# Minibinder interface with a laccase domain-containing protein

The target was a laccase domain-containing protein from Candidatus Enteromonas, possibly a single domain of it.

Target sequence: MNEIEITNGALSVKTATRGNSIELGEEVEGYYASADTTKKLTIHSSDEVPLFFGIEGKLFGAAKIGFDEIQTKSLLASLRASLVAYGLNVKDIKATIGPCLTFSHCPVERKVIEKLLSDGYQAAAKRTDGVDFLDLPVFVLLELRRLGVEMENIKIGDYDTFENPDLLYSKLRGEKEENPSTASLS

Starting binder sequence: MVKIDREPVRERLAELFKEPDSAEKMRRYLVEELGYSESTRVFVDEEAGIVYIIIEGDAFEFDVR

A model of the two together, with the target as the first chain:
């Protein structure tokens, strides 16, 4: 398997597997959105969330979501601002979440989890053996739902980067390589 | 998209929601009784009474209050 492909209607996301390559588009290191839906977008990530989203013919974007973005809830603010700026309906957004860490391998400090719990993100949090864990794809799912993205328009790549060492690189395993994910909107 | 028979599933999830260890019991129901993928994941918002389910990349939301 040279790549992991996640299809969500017109939105296609491909992640290169370990030691393989994919076509690269324009690199996104934070948040990007544009009315130009014709170019490909790439996020290089390891454990952090590569998110891609769009409305066919109207909007195409990507966000790399790490702990800073989670604590500041910057995805919600940025995507809402893009929808307002382009006059678009959130119900038309399709979103795809690529490989990242799940709660089994994403321990967080109690202070961080308490803030998220008070903000209503308890479904993405779990305590096991006295350790608090955050599920990154579920956290992003809840953010998208809170914004109003329809559940049926959200696709989650079902790959934990740490648990799939034959397929994916993980910073948590001490690896310096990153996994490229490239999206297109046709 | 994975097919799910929504009302019977919702009713069973609502029963399991009242039990301790509900998320794991719901996961076992989906996998062992209904035959969904072993990789199925279940997340419960106990205050809102909402169950989130991920099956092979598809996400589902059920109100079980």
């Amino acid at each position: 398997m040279n790549e992991i492909e996640i299809t969500n209607g017109a939105l296609s996301v491909k992640t290169a597997t370990r030691g393989n390559s994919i076509e690269l588009g324009e690199e996104v290191e934070g948040y990007y959105a544009s009315a130009d839906t014709t170019k490909k977008l790439t996020i290089h990530s390891s454990d952090e969330v590569p998110l891609f989203f769009g409305i066919e013919g109207k909007l195409f974007g990507a966000a790399k979501i790490g702990f800073d973005e989670i604590q500041t809830k910057s995805l919600l603010a940025s995507l809402r601002a893009s929808l307002v700026a382009y006059g678009l309906n959130v119900k038309d957004i399709k979103a795809t979440i690529g490989p990242c860490l799940t709660f089994s391998h994403c321990p967080v400090e109690r202070k961080v989890i308490e803030k998220l719990l008070s903000d209503g993100y308890q479904a993405a949090a779990k305590r096991t053996d006295g350790v608090d864990f955050l599920d990154l794809p579920v956290f992003v799912l809840l953010e998208l739902r809170r914004l109003g993205v329809e559940m049926e328009n959200i696709k989650i790549g079902d790959y934990d980067t740490f648990e799939n060492p034959d397929l994916l690189y993980s910073k948590l395993r001490g690896e310096k390589e990153e996994n490229p994910s490239t999206a297109s909107l046709s | 998209m994975v097919k799910i028979d929504r009302e019977p599933v919702r009713e069973r999830l609502a029963e399991l929601f009242k039990e301790p260890d509900s998320a794991e019991k719901m996961r076992r129901y989906l996998v062992e009784e209904l035959g969904y993928s072993e990789s199925t994941r279940v997340f419960v918002d106990e205050e809102a009474g909402i169950v989130y389910i991920i099956i092979e990349g598809d996400a589902f939301e059920f109100d079980v209050r």

All structures and binding effects described here were computed, and none was measured.

## The first two binder strands

Trial 1 changed binder arginine 41 to glutamate and glutamate 56 to glutamine, and brought a large predicted loss against the starting design. Arg41, on the binder's first strand, had rested against target Thr102 and formed a salt bridge with target Asp135. The loop residue Glu56 had only grazed target Asp158. The edited binder could not be placed on the target with confidence. Putting a negative charge beside Asp135 was a plausible cause, although the two edits were not tested separately.

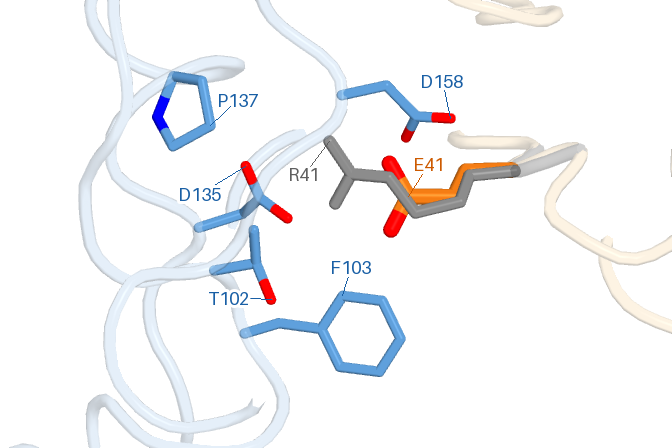
Arginine 41 to glutamate near target Thr102, Asp135 and Asp158, with the old side chain in gray, the new one in orange and target residues in blue. These views use one predicted model apiece and draw its polar contacts as dashes; the text follows the consensus of the predictions, so the two can differ.

In trial 2, binder isoleucine 54 went to leucine, and the modelled interaction got stronger. Both side chains lay against target Ile156 from the binder's second strand, so the contacts did not explain the gain. Leucine is equally hydrophobic but branches farther from the backbone, which may have given a more comfortable fit. This became the best design so far.

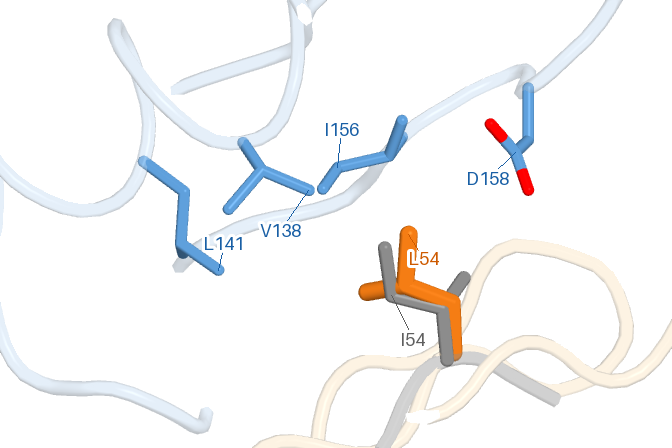
Isoleucine 54 to leucine, with target Val138, Leu141, Ile156 and Asp158.

Trial 3 combined binder phenylalanine 43 to methionine with valine 44 to serine, both on the first strand, for a predicted gain. Phe43 had touched target Phe103, Ala123, Asp135 and Val138, whereas Met43 kept only the nonpolar Ala123 and Val138. Position 44 stayed peripheral, with valine brushing target Ala123 and serine brushing Gln122 as well. A flexible methionine may have suited the patch better than a rigid ring, but neither edit could be credited alone. Both were carried forward.

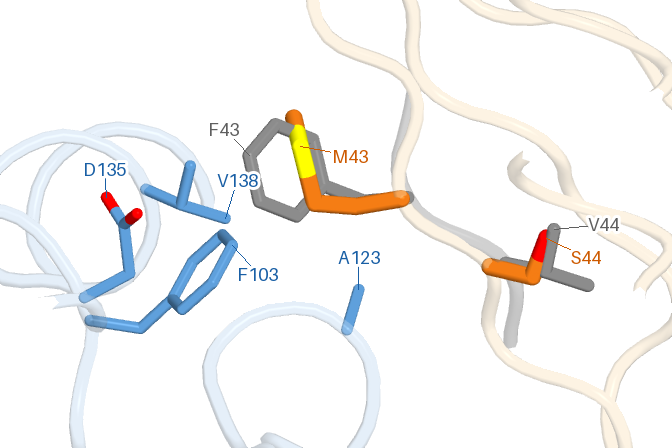
Phenylalanine 43 to methionine and valine 44 to serine, with target Phe103, Ala123, Asp135 and Val138.

## Around target Gln122 and Ala123

Trial 4 changed binder serine 44 to threonine and tyrosine 52 to phenylalanine. The result was less likely to bind, by the model, than the best design so far. Threonine made the same glancing contacts with target Gln122 and Ala123 as serine. On the second strand, phenylalanine kept tyrosine's packing against target Ala123, Leu142 and Met151. The contacts therefore offered no explanation, and this trial could not separate the added methyl group from the missing hydroxyl.

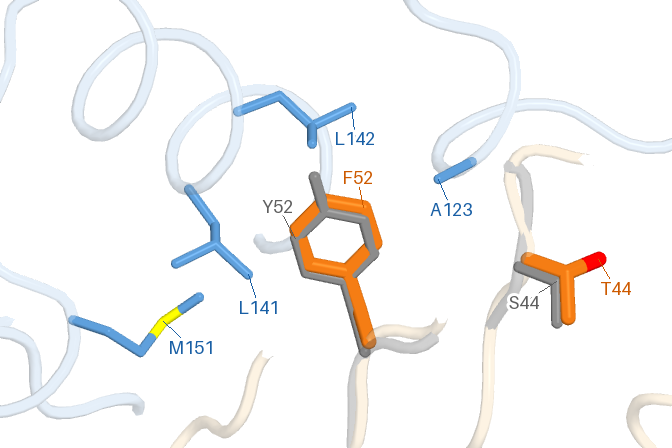
Tyrosine 52 to phenylalanine and serine 44 to threonine, with target Ala123, Leu141, Leu142 and Met151.

With binder aspartate 45 changed to glycine in trial 5, the modelled interaction got much weaker. Asp45, on the first strand, had leaned on target Gln122, while glycine hardly reached Gln122 or Ala123. Binder Arg41 also lost its packing against target Thr102. Glycine removes the side chain and frees the backbone, so it may have loosened the strand that carries both residues.

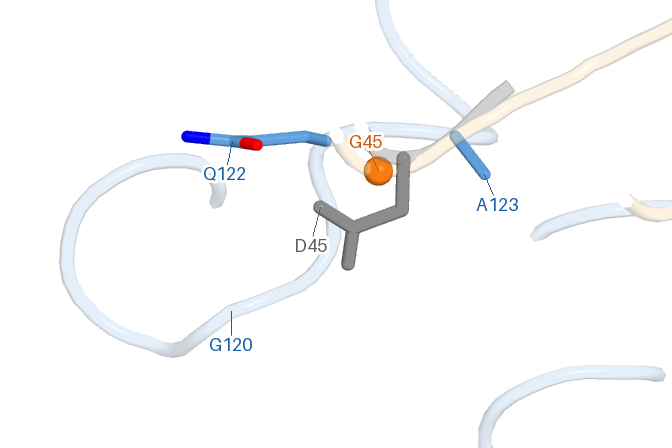
Aspartate 45 to glycine, with target Gly120, Gln122 and Ala123.

Trial 6, binder phenylalanine 17 to tryptophan together with serine 44 to tyrosine, was strongly disfavored by the calculation. Phe17, in the binder's first helix, had made no consistent contact with the target, and Ser44 had only skimmed target Gln122 and Ala123. No reliable binding position emerged after the edits. Either larger ring might have disturbed the binder's fold or its approach to the target, but the contacts could not settle this.

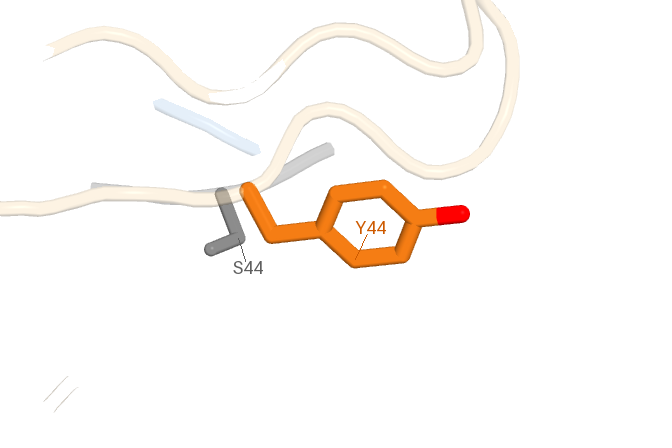
Serine 44 to tyrosine, with no target residue near enough to be drawn.

Trial 7 lengthened binder aspartate 45 to glutamate and produced a predicted loss. Where aspartate had rested on target Gln122, glutamate packed against Gln122 and Ala123 and hydrogen-bonded to their backbone. Binder Met43 also reached target Phe103, and binder Glu46 settled against target Gln122. These added contacts did not account for the outcome. Together with the glycine result, it suggested that aspartate's particular length suited the site, and that a longer chain might pay a cost to hold its position.

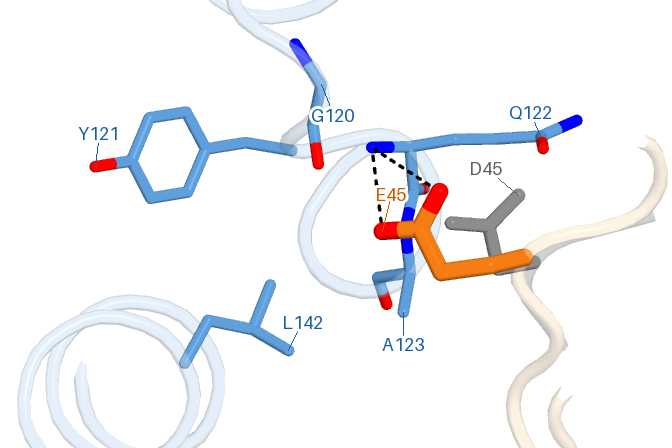
Aspartate 45 to glutamate, with target Gly120, Tyr121, Gln122, Ala123 and Leu142.

## The surface around target Met151

In trial 8, binder tyrosine 52 went to phenylalanine on its own, and the design was far less likely to bind, by the model. The ring again met target Ala123, Leu142 and Met151, just as tyrosine's had. The hydroxyl therefore seemed to matter, though no contact showed why. The same edit was probably behind the loss in trial 4, where the accompanying threonine may have softened its effect.

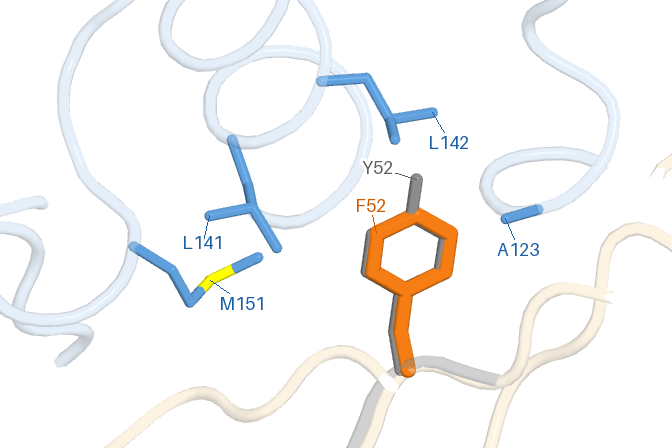
Tyrosine 52 to phenylalanine, with target Ala123, Leu141, Leu142 and Met151.

Trial 9 changed binder glutamate 47 to asparagine and alanine 59 to proline, a pair that the calculation favored. In its loop, Asn47 preserved the hydrogen bond that Glu47 had made to target Gln122. On the third strand, Ala59 had made only light contact with target Leu141, Met151 and Ile154, and Pro59 packed against all of them. Filling this hydrophobic patch with a compact, rigid ring was an appealing explanation, but the asparagine could also have contributed. Both edits joined the best design so far.

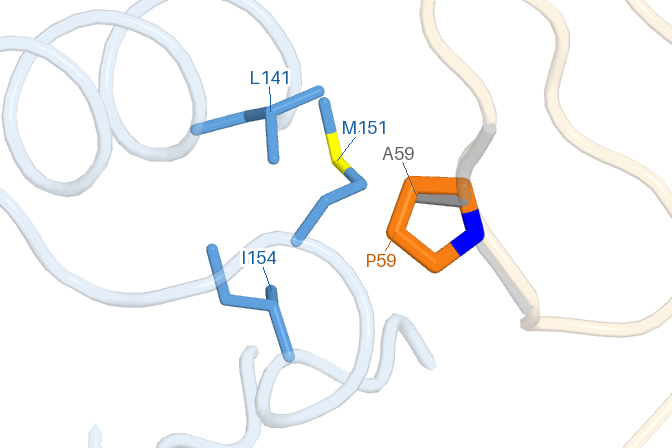
Alanine 59 to proline, with target Leu141, Met151 and Ile154.

A large predicted loss followed when trial 10 changed binder tyrosine 52 to tryptophan. The bigger ring kept tyrosine's contacts with target Ala123 and Leu142 but no longer packed against Met151. Since phenylalanine had also fared badly with that contact intact, the site appeared to need tyrosine's combination of shape and hydroxyl, beyond just an aromatic ring.

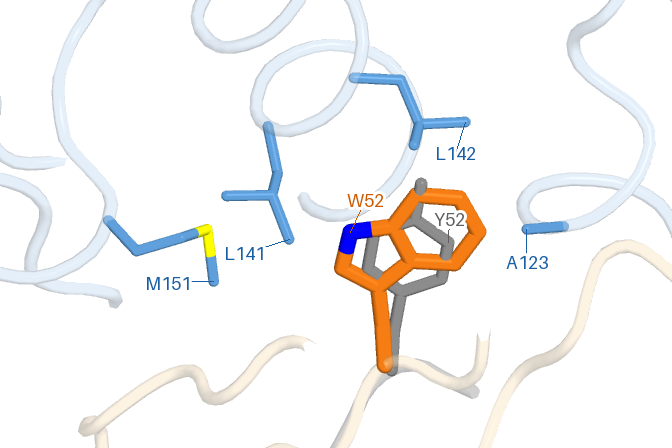
Tyrosine 52 to tryptophan, with target Ala123, Leu141, Leu142 and Met151.

Trial 11 reversed a charge on the binder's third strand, glutamate 61 to arginine, and weakened the modelled interaction. Glu61 had formed a salt bridge with target Arg145 while lying against target Met151. Arginine kept the Met151 contact but brought its own positive charge close to Arg145. Binder Tyr52 also came away from Met151, while binder Asp45 gained packing on target Gln122. The loss of the charge pair, with repulsion in its place, was the likely cause.

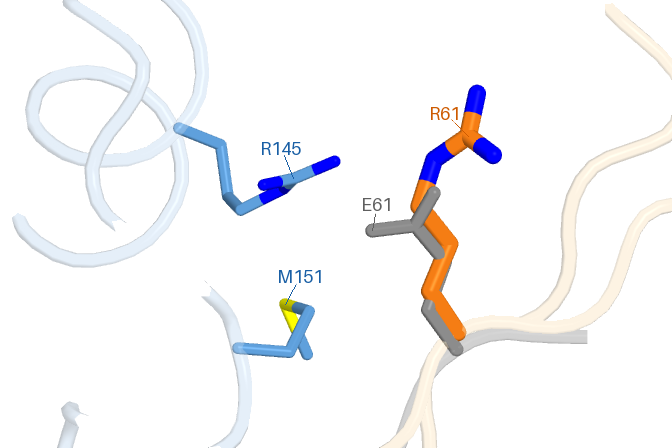
Glutamate 61 to arginine, with target Arg145 and Met151.

## The target strand and the interface edges

Trial 12 paired binder aspartate 45 to lysine with leucine 54 to phenylalanine and was heavily disfavored by the calculation. Asp45 had by then been only lightly touching target Gly120, Gln122 and Ala123. Lys45 instead packed against target Asp135 and formed a salt bridge with it, while Phe54 kept leucine's contact with target Ile156.

The binder as a whole shifted. Its Arg41 left target Thr102 and Asp135 for Tyr159, its Arg6 replaced its Met1 against target Glu152, and its Ala48 met target Gln122. Lysine may have competed with Arg41 for Asp135, or the larger ring may have pushed the binder aside. In either case, the new salt bridge did not make up for the other changes.

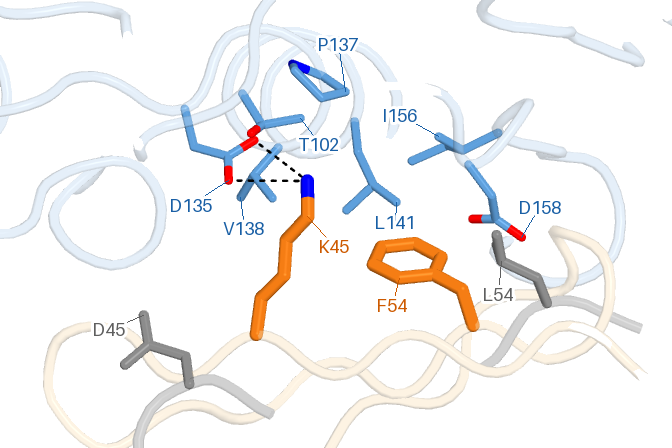
Aspartate 45 to lysine and leucine 54 to phenylalanine, with the old binder overlaid on the new pose and target residues including Thr102, Asp135, Val138 and Ile156.

Changing binder aspartate 58 to serine in trial 13 left predicted binding about the same. The third-strand salt bridge to target Lys155 gave way to a faint contact, and binder Met1 lost its packing against target Glu152. That charge pair evidently added little, perhaps because water competed for both partners. The best design so far kept its aspartate.

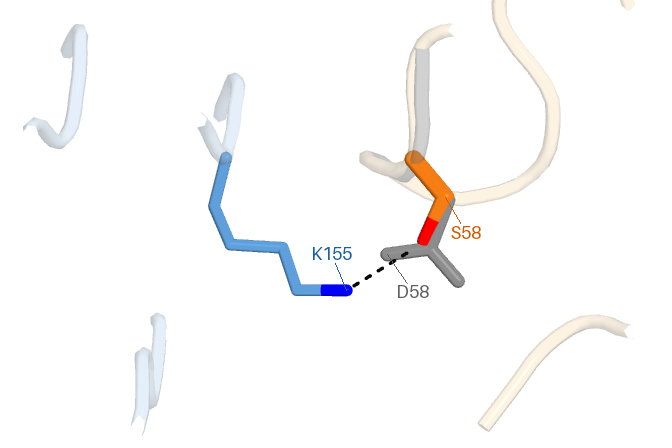
Aspartate 58 to serine, with target Lys155.

Trial 14 changed binder leucine 54 to tyrosine and glutamate 61 to histidine, making the design much less likely to bind, by the model. Leu54 had sat against target Ile156, and Glu61 had paired with target Arg145 and packed on Met151. The edited binder had no dependable placement, so its contacts could not be read. Crowding at position 54 and loss of the negative charge at 61 were both plausible causes.

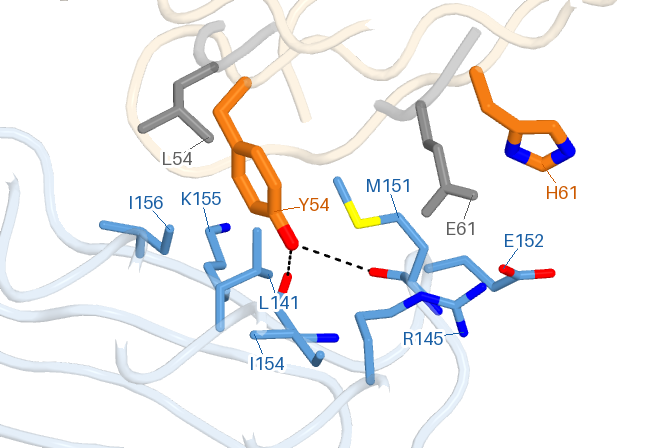
Leucine 54 to tyrosine and glutamate 61 to histidine, with target residues including Leu141, Arg145, Met151 and Ile156.

Trial 15, binder glutamate 61 to isoleucine, gave a predicted loss. Isoleucine packed against target Arg145 and Met151 but could not form glutamate's salt bridge. Binder Tyr52 also traded its contact with Met151 for one with Arg145. Because a neutral side chain had now lost ground as a positive one had, the attraction to Arg145 seemed valuable in itself, possibly along with its effect on how Tyr52 sat.

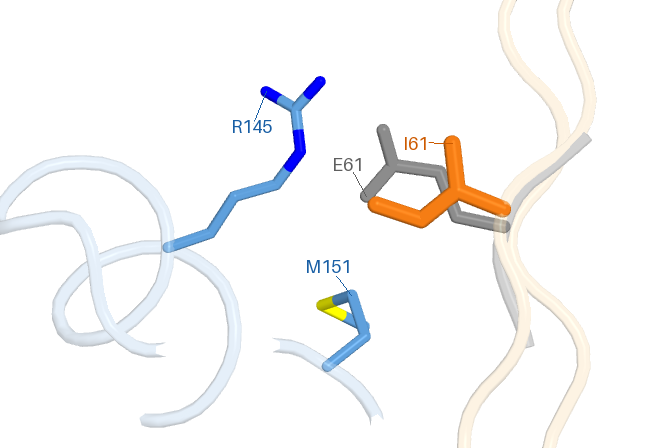
Glutamate 61 to isoleucine, with target Arg145 and Met151.

In trial 16, binder glutamate 46 became glutamine, with essentially no change in the modelled interaction. Both side chains only brushed target Gln122 from their loop, although binder Asp45 gained packing against that residue. The charge at this peripheral position appeared unimportant, and the edit was not kept.

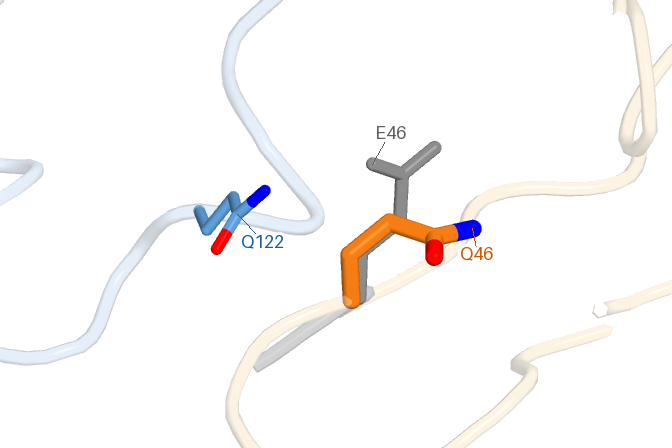
Glutamate 46 to glutamine, with target Gln122.

## The assembled interface

The best design overall came from trial 9. It carried phenylalanine 43 to methionine, valine 44 to serine, glutamate 47 to asparagine, isoleucine 54 to leucine and alanine 59 to proline. The calculation strongly favored it over the start and modelled its interface with confidence.

Final binder sequence: MVKIDREPVRERLAELFKEPDSAEKMRRYLVEELGYSESTRVMSDENAGIVYILIEGDPFEFDVR

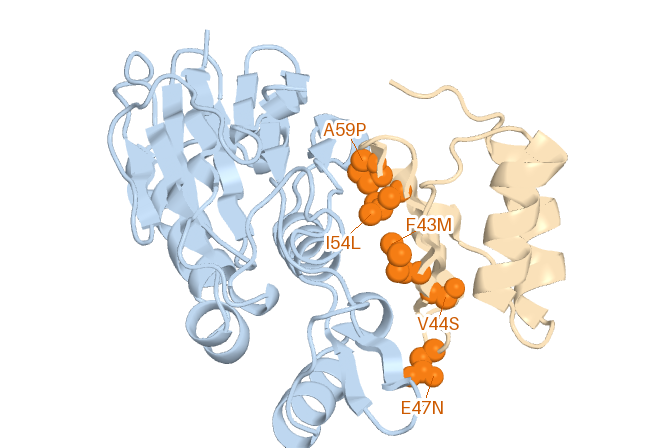
The whole final complex, with the target in pale blue, the binder in pale orange and the side chains that differ from the start as orange spheres.

## What the target wants from a binder

The predictions favored a closely fitted hydrophobic center. Binder position 52 needed tyrosine against target Ala123, Leu142 and Met151, and leucine was preferred at 54 against target Ile156. Binder Met43 covered target Ala123 and Val138, and binder Pro59 covered target Leu141, Met151 and Ile154, though each arrived with a second edit.

Around that center, the predictions favored an acidic residue at binder position 61 facing target Arg145, and a short aspartate at 45 near target Gln122. They also supported keeping binder Arg41, which paired with target Asp135 and Asp158 in the final model, although it was never edited alone. Binder Asn47 hydrogen-bonded to target Gln122, and binder Gly57 made a backbone hydrogen bond with target Ile156. Binder positions 46 and 58 tolerated the neutral polar replacements tried.

By the model, the edits to avoid were phenylalanine or tryptophan at 52, glycine or glutamate at 45, and arginine or isoleucine at 61. Glutamate at 41, lysine at 45, histidine at 61 and the larger aromatic residues tried at 17, 44 and 54 were also suspect, but appeared only in paired edits. Extra contacts alone did not reliably bring a predicted gain.